# Side-chain swaps in a nanobody against a DUF2442 domain-containing protein

The target was a DUF2442 domain-containing protein from Hyphomicrobiales.

Target sequence: MTEGLRIASADVVRHGVLQVRWADGTSGLVDLKGIIARGGVFAFLSRETAFAKVSVSADGRGVQWTDPDGDIISIASDALAARLNVVTDLAA

Starting nanobody, numbered sequentially rather than by an antibody scheme: QVQLQESGGGLVQAGGSLRLSCAASGYISGVLSMGWYRQAPGKEREFVAAISRKGRTEYADSVKGRFTISRDNAKNTVYLQMNSLKPEDTAVYYCAAEKSSSVDVMYWGQGTQVTVSS

Here is the predicted structure of the unmutated complex.
């Protein structure tokens, strides 16, 4: 059952960066600062307190946030995997 | 399919103002966000402003206090009021719409040129 690798956990390391663990044992840091800077539906995550409220979706196929309007904003597992272990320190 | 048509660009002196419009048509049900991006020559397209389905606004730091995004739901039109324009605001401005939270799914207009002369 692996249409998209299932996420087991996601924890905030710092603003814009998650430690993600997948069910197959793959894990690492995922830098989302570029997605946040892209703006649009992700613009609210420029606030650290909003970013901190990340969760894994019930089916494990992505991470998600609830925006201030109550809409679910998500990033799929494969998009996270594409960014695995590519972390910039420019914002730190 | 969402079709977006920008208008209102042009040449303006530094310190001046312009108002951009973006009319949305087609299958617009479920649009979560509309907004503006800009691209100057030799630079990557960058976020300017967004307005959510419920009217919440977000701005890039470089334009906060000078630009205001708004929407007229009856006309399916989004506006960008640009005040206190600077030469570094010179760019092609693109209207964009998002119907989903996928990083790869955005609808784009064709762009309108804004040129701010010093």
């Amino acid at each position: 059952m692996t249409e998209g690798l299932r996420i087991a956990s996601a924890d905030v390391v710092r603003h814009g960066v998650l430690q993600v663990r997948w069910a197959d044992g793959t894990s690492g840091l995922v830098d989302l600062k570029g997605i946040i800077a892209r703006g649009g539906v992700f613009a609210f995550l420029s606030r650290e307190t909003a970013f901190a409220k990340v969760s894994v979706s019930a089916d494990g196929r992505g991470v998600q946030w609830t925006d201030p309007d109550g809409d679910i904003i998500s990033i799929a597992s494969d998009a996270l995997a594409a960014r695995l272990n590519v972390v910039t320190d420019l914002a730190a | 399919q969402v079709q977006l048509q920008e208008s209102g660009g042009g040449l303006v002196q530094a310190g001046g103002s312009l108002r951009l419009s973006c009319a949305a048509s087609g299958y617009i049900s479920g649009v979560l966000s509309m907004g503006w991006y800009r691209q100057a020559p030799g630079k990557e397209r960058e976020f300017v402003a967004a307005i959510s389905r419920k009217g919440r606004t977000e701005y890039a730091d470089s334009v906060k206090g000078r630009f205001t995004i708004s929407r007229d739901n009856a006309k399916n039109t989004v506006y960008l009021q640009m005040n206190s324009l600077k030469p570094e605001d010179t760019a092609v401005y693109y209207c964009a719409a998002e119907k989903s939270s996928s990083v790869d799914v955005m609808y784009w207009g064709q762009g309108t040129q804004v040129t701010v002369s010093s």

All structures and binding outcomes here were computed predictions, and none was measured in an experiment.

## Mutant 1: V103L

The V103L variant was predicted to bind more avidly than the starting nanobody and became the reference, the design on which further swaps were made. In CDR3, valine had rested against the target's I35 and F42, and leucine kept the same partners. Its extra carbon probably filled this hydrophobic patch more snugly.

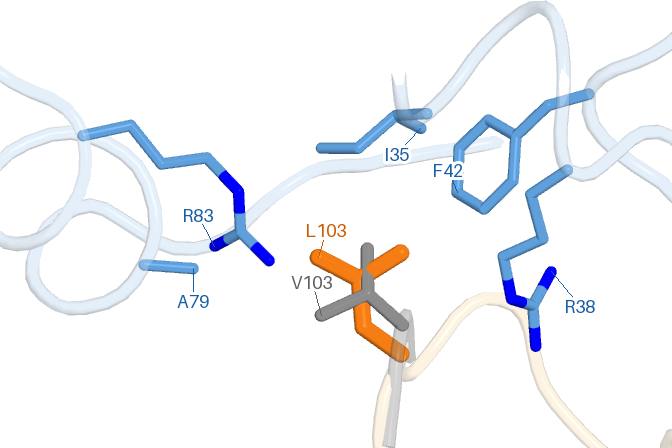
V103L, with the old side chain in gray, the new one in orange, and target residues I35, R38, F42, A79 and R83 in blue. In every panel, a dashed line is a polar contact in that particular model; the text follows the consensus of the predictions, so the two can differ.

## Mutant 2: L103F

Judged against the reference, L103F diminished predicted binding, so leucine stayed. The ring still lay against the target's I35 and F42 and also reached R38, while the backbone of binder K54 gained a hydrogen bond to target D69. Despite these additions, a flat, rigid ring may have fitted the patch less well than leucine.

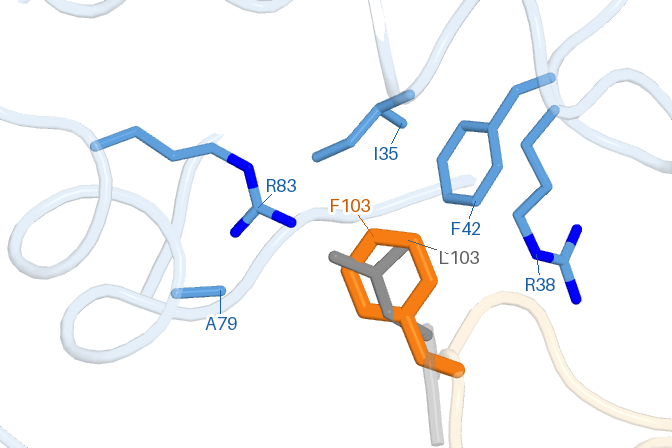
L103F beside target I35, R38 and F42.

## Mutant 3: S33F

The S33F variant was predicted to lose a great deal of affinity and was dropped. This CDR1 serine only grazed the target's G40 and V41, whereas phenylalanine pressed against them. New contacts appeared elsewhere, but binder F47 left target A43, and binder E58 lost both its packing on target F44 and its salt bridge to R47. The ring seemed to find room at the expense of the surrounding interface.

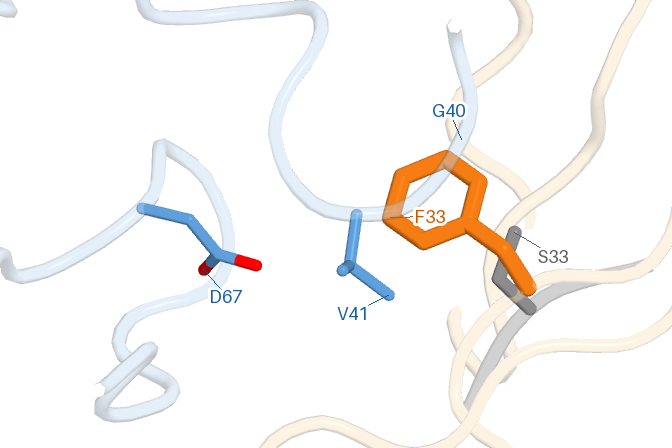
S33F with target G40, V41 and D67.

## Mutant 4: D104E

The D104E variant was expected to bind more tightly than the reference and replaced it, carrying L103 and E104 forward. The swap kept the negative charge and lengthened this CDR3 side chain by a methylene. Neither residue touched the target consistently, so the contacts did not explain the gain.

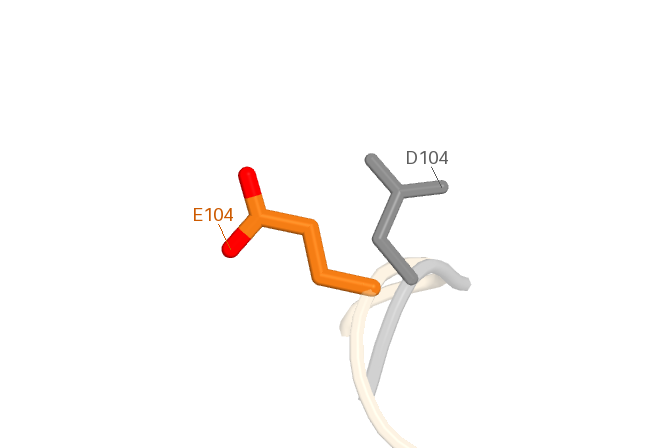
D104E, with no target residue near enough to be drawn.

## Mutant 5: L103M

Relative to the reference, L103M weakened modelled binding and was not kept. Methionine held on to the target's I35 and F42 and extended to I75, but binder S101 lost its hydrogen bond to the backbone of target S74. That loss, or the cost of ordering a flexible, unbranched chain, may have outweighed the longer reach.

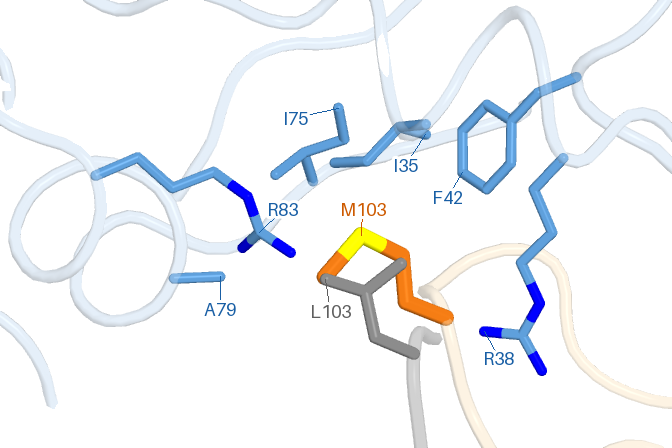
L103M among target I35, F42, I75 and A79.

## Mutant 6: S52Y

The S52Y variant was predicted to keep roughly the affinity of the reference, which stayed unchanged. The CDR2 serine had hydrogen-bonded to target D69. Tyrosine instead leaned on target G40 and V41 and bonded to the G40 backbone. The nanobody shifted, gaining some contacts and losing others, including the bond from binder Y37 to target G40, and the exchange apparently came out even.

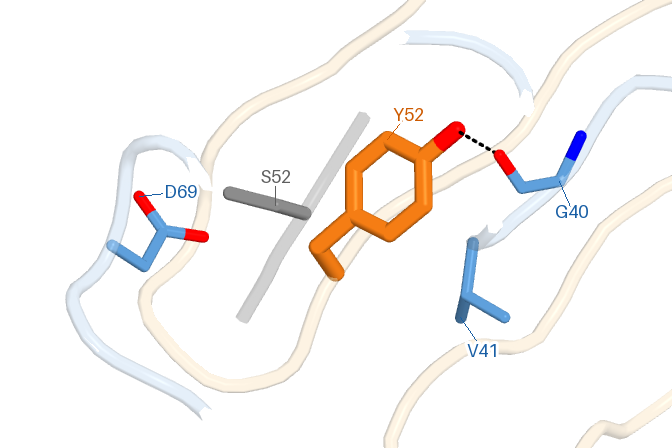
S52Y with target G40, V41 and D69.

## Mutant 7: S100P

The S100P variant was computed to bind less avidly than the reference and was set aside. Serine at this CDR3 position only brushed target V41, and proline made no lasting contact. However, binder S101 lost its hold on target I73 and the S74 backbone, and binder L103 came away from target I35. Proline restricts the backbone and may have bent the loop away from these partners.

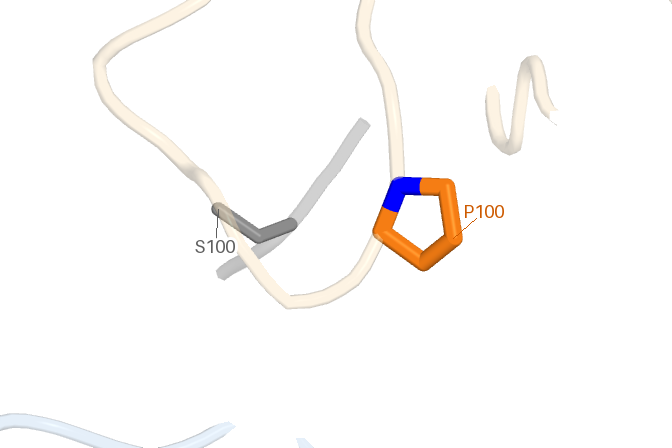
S100P, with no target residue within drawing range.

## Mutant 8: L32G

Compared with the reference, L32G sharply reduced predicted binding and was discarded. The CDR1 leucine had sat against target V41, and with glycine there the nanobody could not be placed reliably on the target. The swap probably both removed a useful hydrophobic contact and loosened the loop.

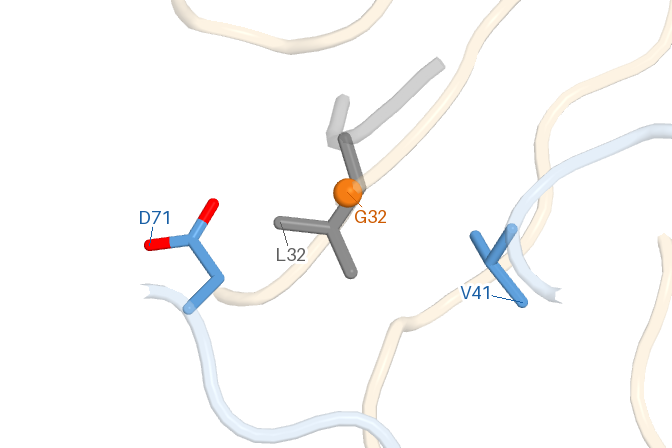
L32G near target V41 and D71.

## Mutant 9: E58L

The E58L variant was expected to lose affinity, so glutamate was retained. In CDR2, E58 had laid its side chain along the target's A43 and F44 and formed a salt bridge with R47. Leucine touched only target G39, and although binder R53 gained hydrogen bonds to target D69, the framework residues Y37 and F47 each lost part of their grip. The charge pair probably helped seat this edge of the interface.

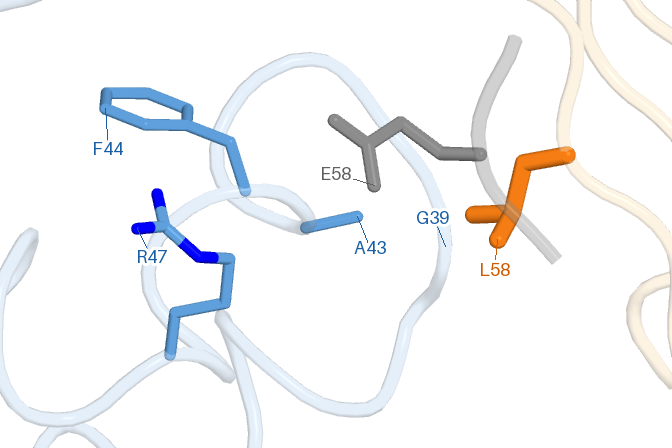
E58L with target G39, A43, F44 and R47.

## Mutant 10: E98T

The E98T variant was predicted to bind far less avidly than the reference and was rejected. This CDR3 glutamate had formed a salt bridge with target R38, hydrogen-bonded to the backbone of target V41 and packed against that residue. Threonine gave no trustworthy binding geometry. Being short and neutral, it presumably could not replace those interactions.

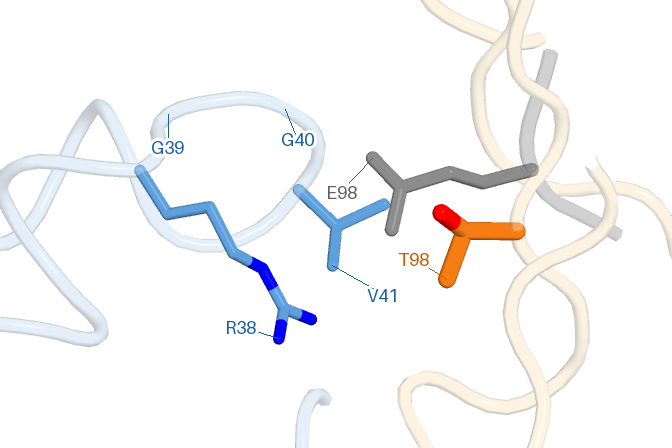
E98T beside target R38, G39, G40 and V41.

## Mutant 11: E98D

Judged against the reference, E98D greatly diminished computed binding and was not adopted. Aspartate preserved the salt bridge to target R38 and the hydrogen bond and packing at V41. Among the changes elsewhere, binder S101 now bonded to the backbone of target S74 through its own backbone instead of its side chain. The contacts did not account for so large a loss, though a shorter acid may have strained the loop to reach the same partners.

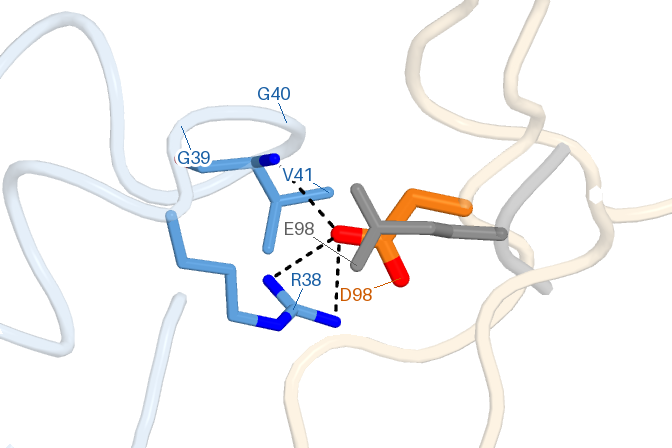
E98D facing the target segment from R38 to V41.

## Mutant 12: S100W

The S100W variant was predicted to suffer a large loss of affinity, and serine stayed. The serine's glancing contact with target V41 gave way to a tryptophan with no persistent target partner. The contacts left the result unexplained, although the bulky indole might have been hard to accommodate in the bound shape of CDR3.

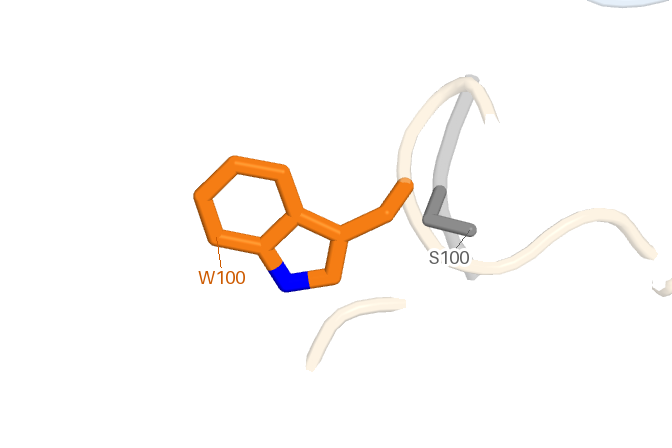
S100W, with no target residue close enough to show.

## Mutant 13: E98Y

The E98Y variant was expected to bind much more weakly than the reference and was dropped. Tyrosine lay against the target's V41 and I73 and bonded to the S74 backbone, but gave up the R38 salt bridge and the V41 hydrogen bond. The nanobody moved, and binder L32, Y37 and F47 traded or lost contacts. Together with threonine and aspartate, this suggested that position 98 needed both the charge and the length of glutamate.

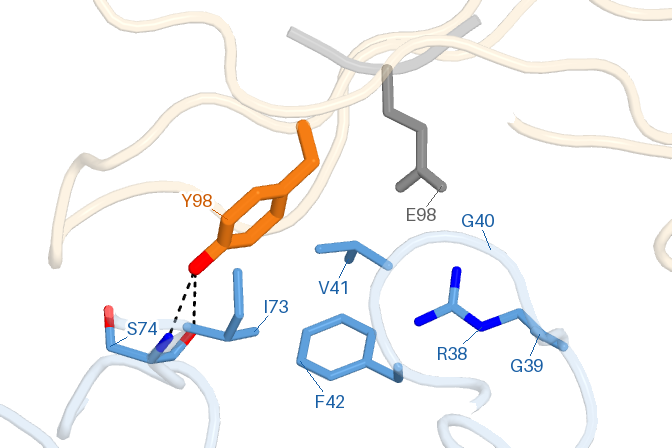
E98Y with target R38, V41, I73 and S74.

## Mutant 14: S33Y

Set against the reference, S33Y severely impaired predicted binding and was not carried forward. Where serine had just skimmed the target's G40 and V41, tyrosine yielded no dependable model of the complex. As with phenylalanine, there was probably too little space for a ring.

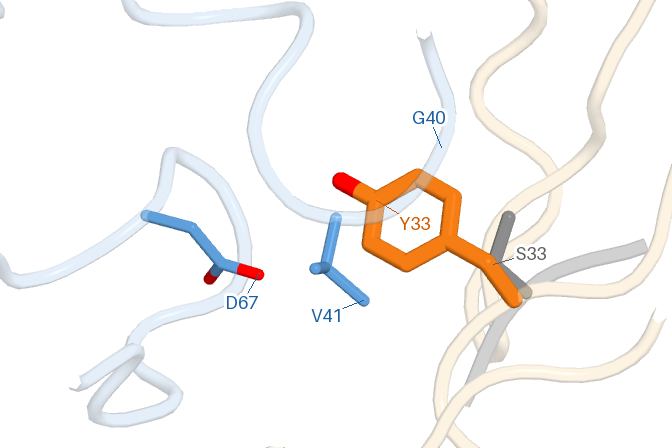
S33Y near target G40, V41 and D67.

## Mutant 15: S33H

The S33H variant was computed to lose much of its affinity and was discarded. Histidine turned serine's light touch on target G40 and V41 into full packing, but binder Y37 lost its bond to the G40 backbone and binder F47 left target A43. A potentially repulsive approach between binder R56 and target R47 also disappeared, yet even this smaller, polar ring appeared to crowd the site.

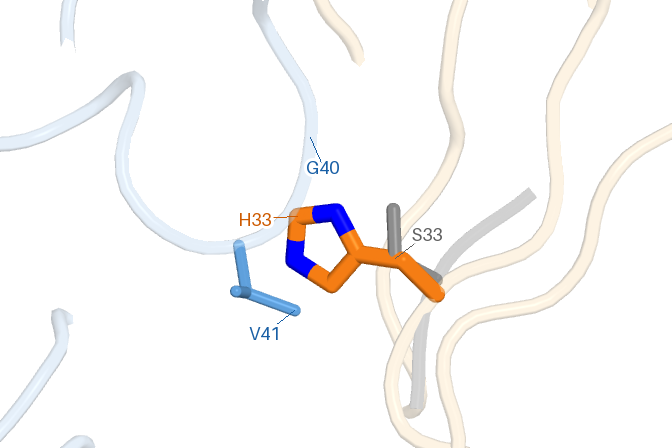
S33H beside target G40 and V41.

## Mutant 16: S33W

The S33W variant was predicted to bind far less tightly than the reference, which kept its serine. With the largest side chain at the position facing target G40 and V41, no convincing bound arrangement emerged. This again pointed to a lack of room, although only ring-bearing replacements had been tried there.

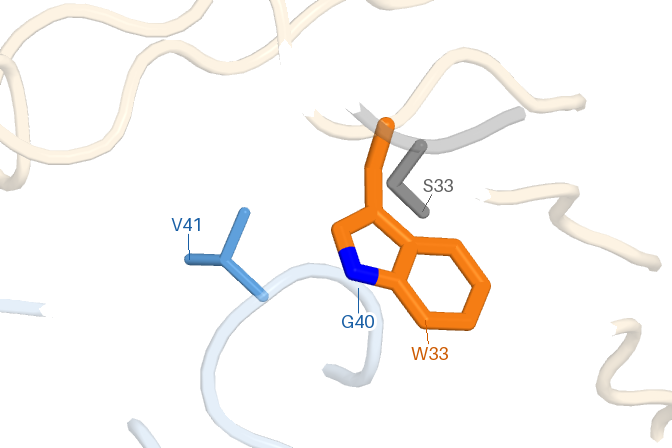
S33W with target G40 and V41.

## Mutant 17: S101N

In comparison with the reference, S101N lowered modelled binding and was left behind. The CDR3 serine had packed against target I73 and hydrogen-bonded to the S74 backbone. Asparagine kept the packing but directed its side chain to the backbone of target I72, holding S74 through a main-chain bond, while binder L32 lost touch with target V41. The small hydroxyl probably matched this strand better than the longer amide.

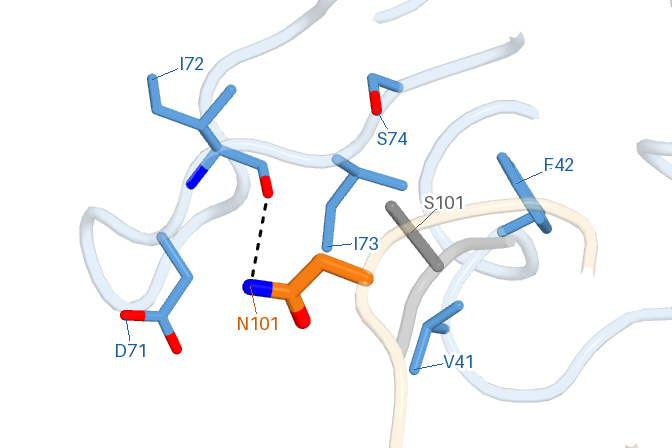
S101N alongside target I72, I73 and S74.

## Mutant 18: M106Q

The M106Q variant was predicted to gain a great deal of affinity and became the reference. This CDR3 methionine had touched target R38 in the starting design but no longer had a stable target contact, and neither did glutamine. The gains lay elsewhere: binder S101 packed against target F42, and the backbones of binder S102 and R53 hydrogen-bonded to target R38 and D69, respectively. The polar amide may have acted indirectly, favoring a better-seated CDR3.

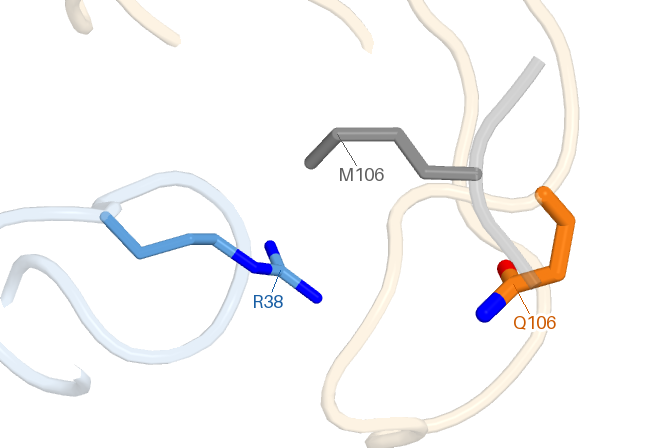
M106Q near target R38.

## Mutant 19: E104D

The E104D variant was expected to bind about as well as the reference, so E104 remained. Both acids made only marginal contact with target R38. Glutamate's earlier advantage was not seen with Q106 present, which suggested that it depended on the rest of the loop.

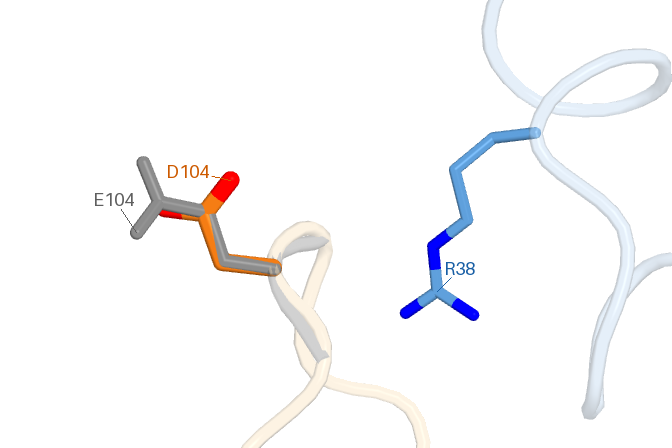
E104D near target R38.

## The final design: V103L, D104E and M106Q

The best design overall was mutant 18, which combined V103L, D104E and M106Q, all in CDR3. It was predicted to bind far better than the starting nanobody, and its interface was modelled with confidence.

Final sequence: QVQLQESGGGLVQAGGSLRLSCAASGYISGVLSMGWYRQAPGKEREFVAAISRKGRTEYADSVKGRFTISRDNAKNTVYLQMNSLKPEDTAVYYCAAEKSSSLEVQYWGQGTQVTVSS

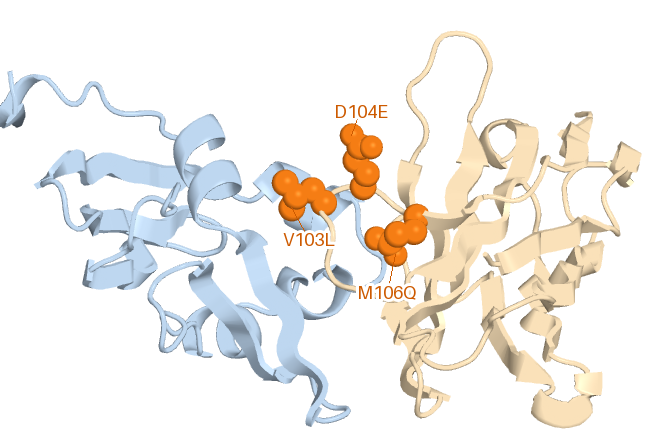
The whole final complex, with the target in pale blue, the nanobody in pale orange, and the side chains changed by V103L, D104E and M106Q as orange spheres.

## What this target wanted from a binder

The predictions favored a binder that closely followed the target's surface from R38 to F42. Glutamate at binder position 98 paired with target R38 and bonded to the V41 backbone, and even aspartate was a poor substitute. Binder L32 supplied hydrophobic packing on target V41, while framework Y37 and F47, which were never varied, held the same segment. At binder position 103, leucine was preferred to valine, methionine and phenylalanine, and in the final model it lay against target I35, F42, I75 and A79.

Around that core, the favored contacts were largely polar. Binder S101 met the target strand at I73 and S74, and binder E58 paired with target R47. The basic CDR2 residues R53, K54 and R56, also unvaried, faced the target's acidic D67, D69 and D71. Glutamine was strongly preferred to methionine at binder position 106 without steadily touching the target, and in its presence either acid served at 104. Binder position 52 accepted serine or tyrosine.

The predictions argued against rings at binder position 33, proline or tryptophan at 100, glycine at 32, leucine at 58 and asparagine at 101. Added contact alone was a poor guide, since several larger side chains touched more of the target yet lowered predicted affinity.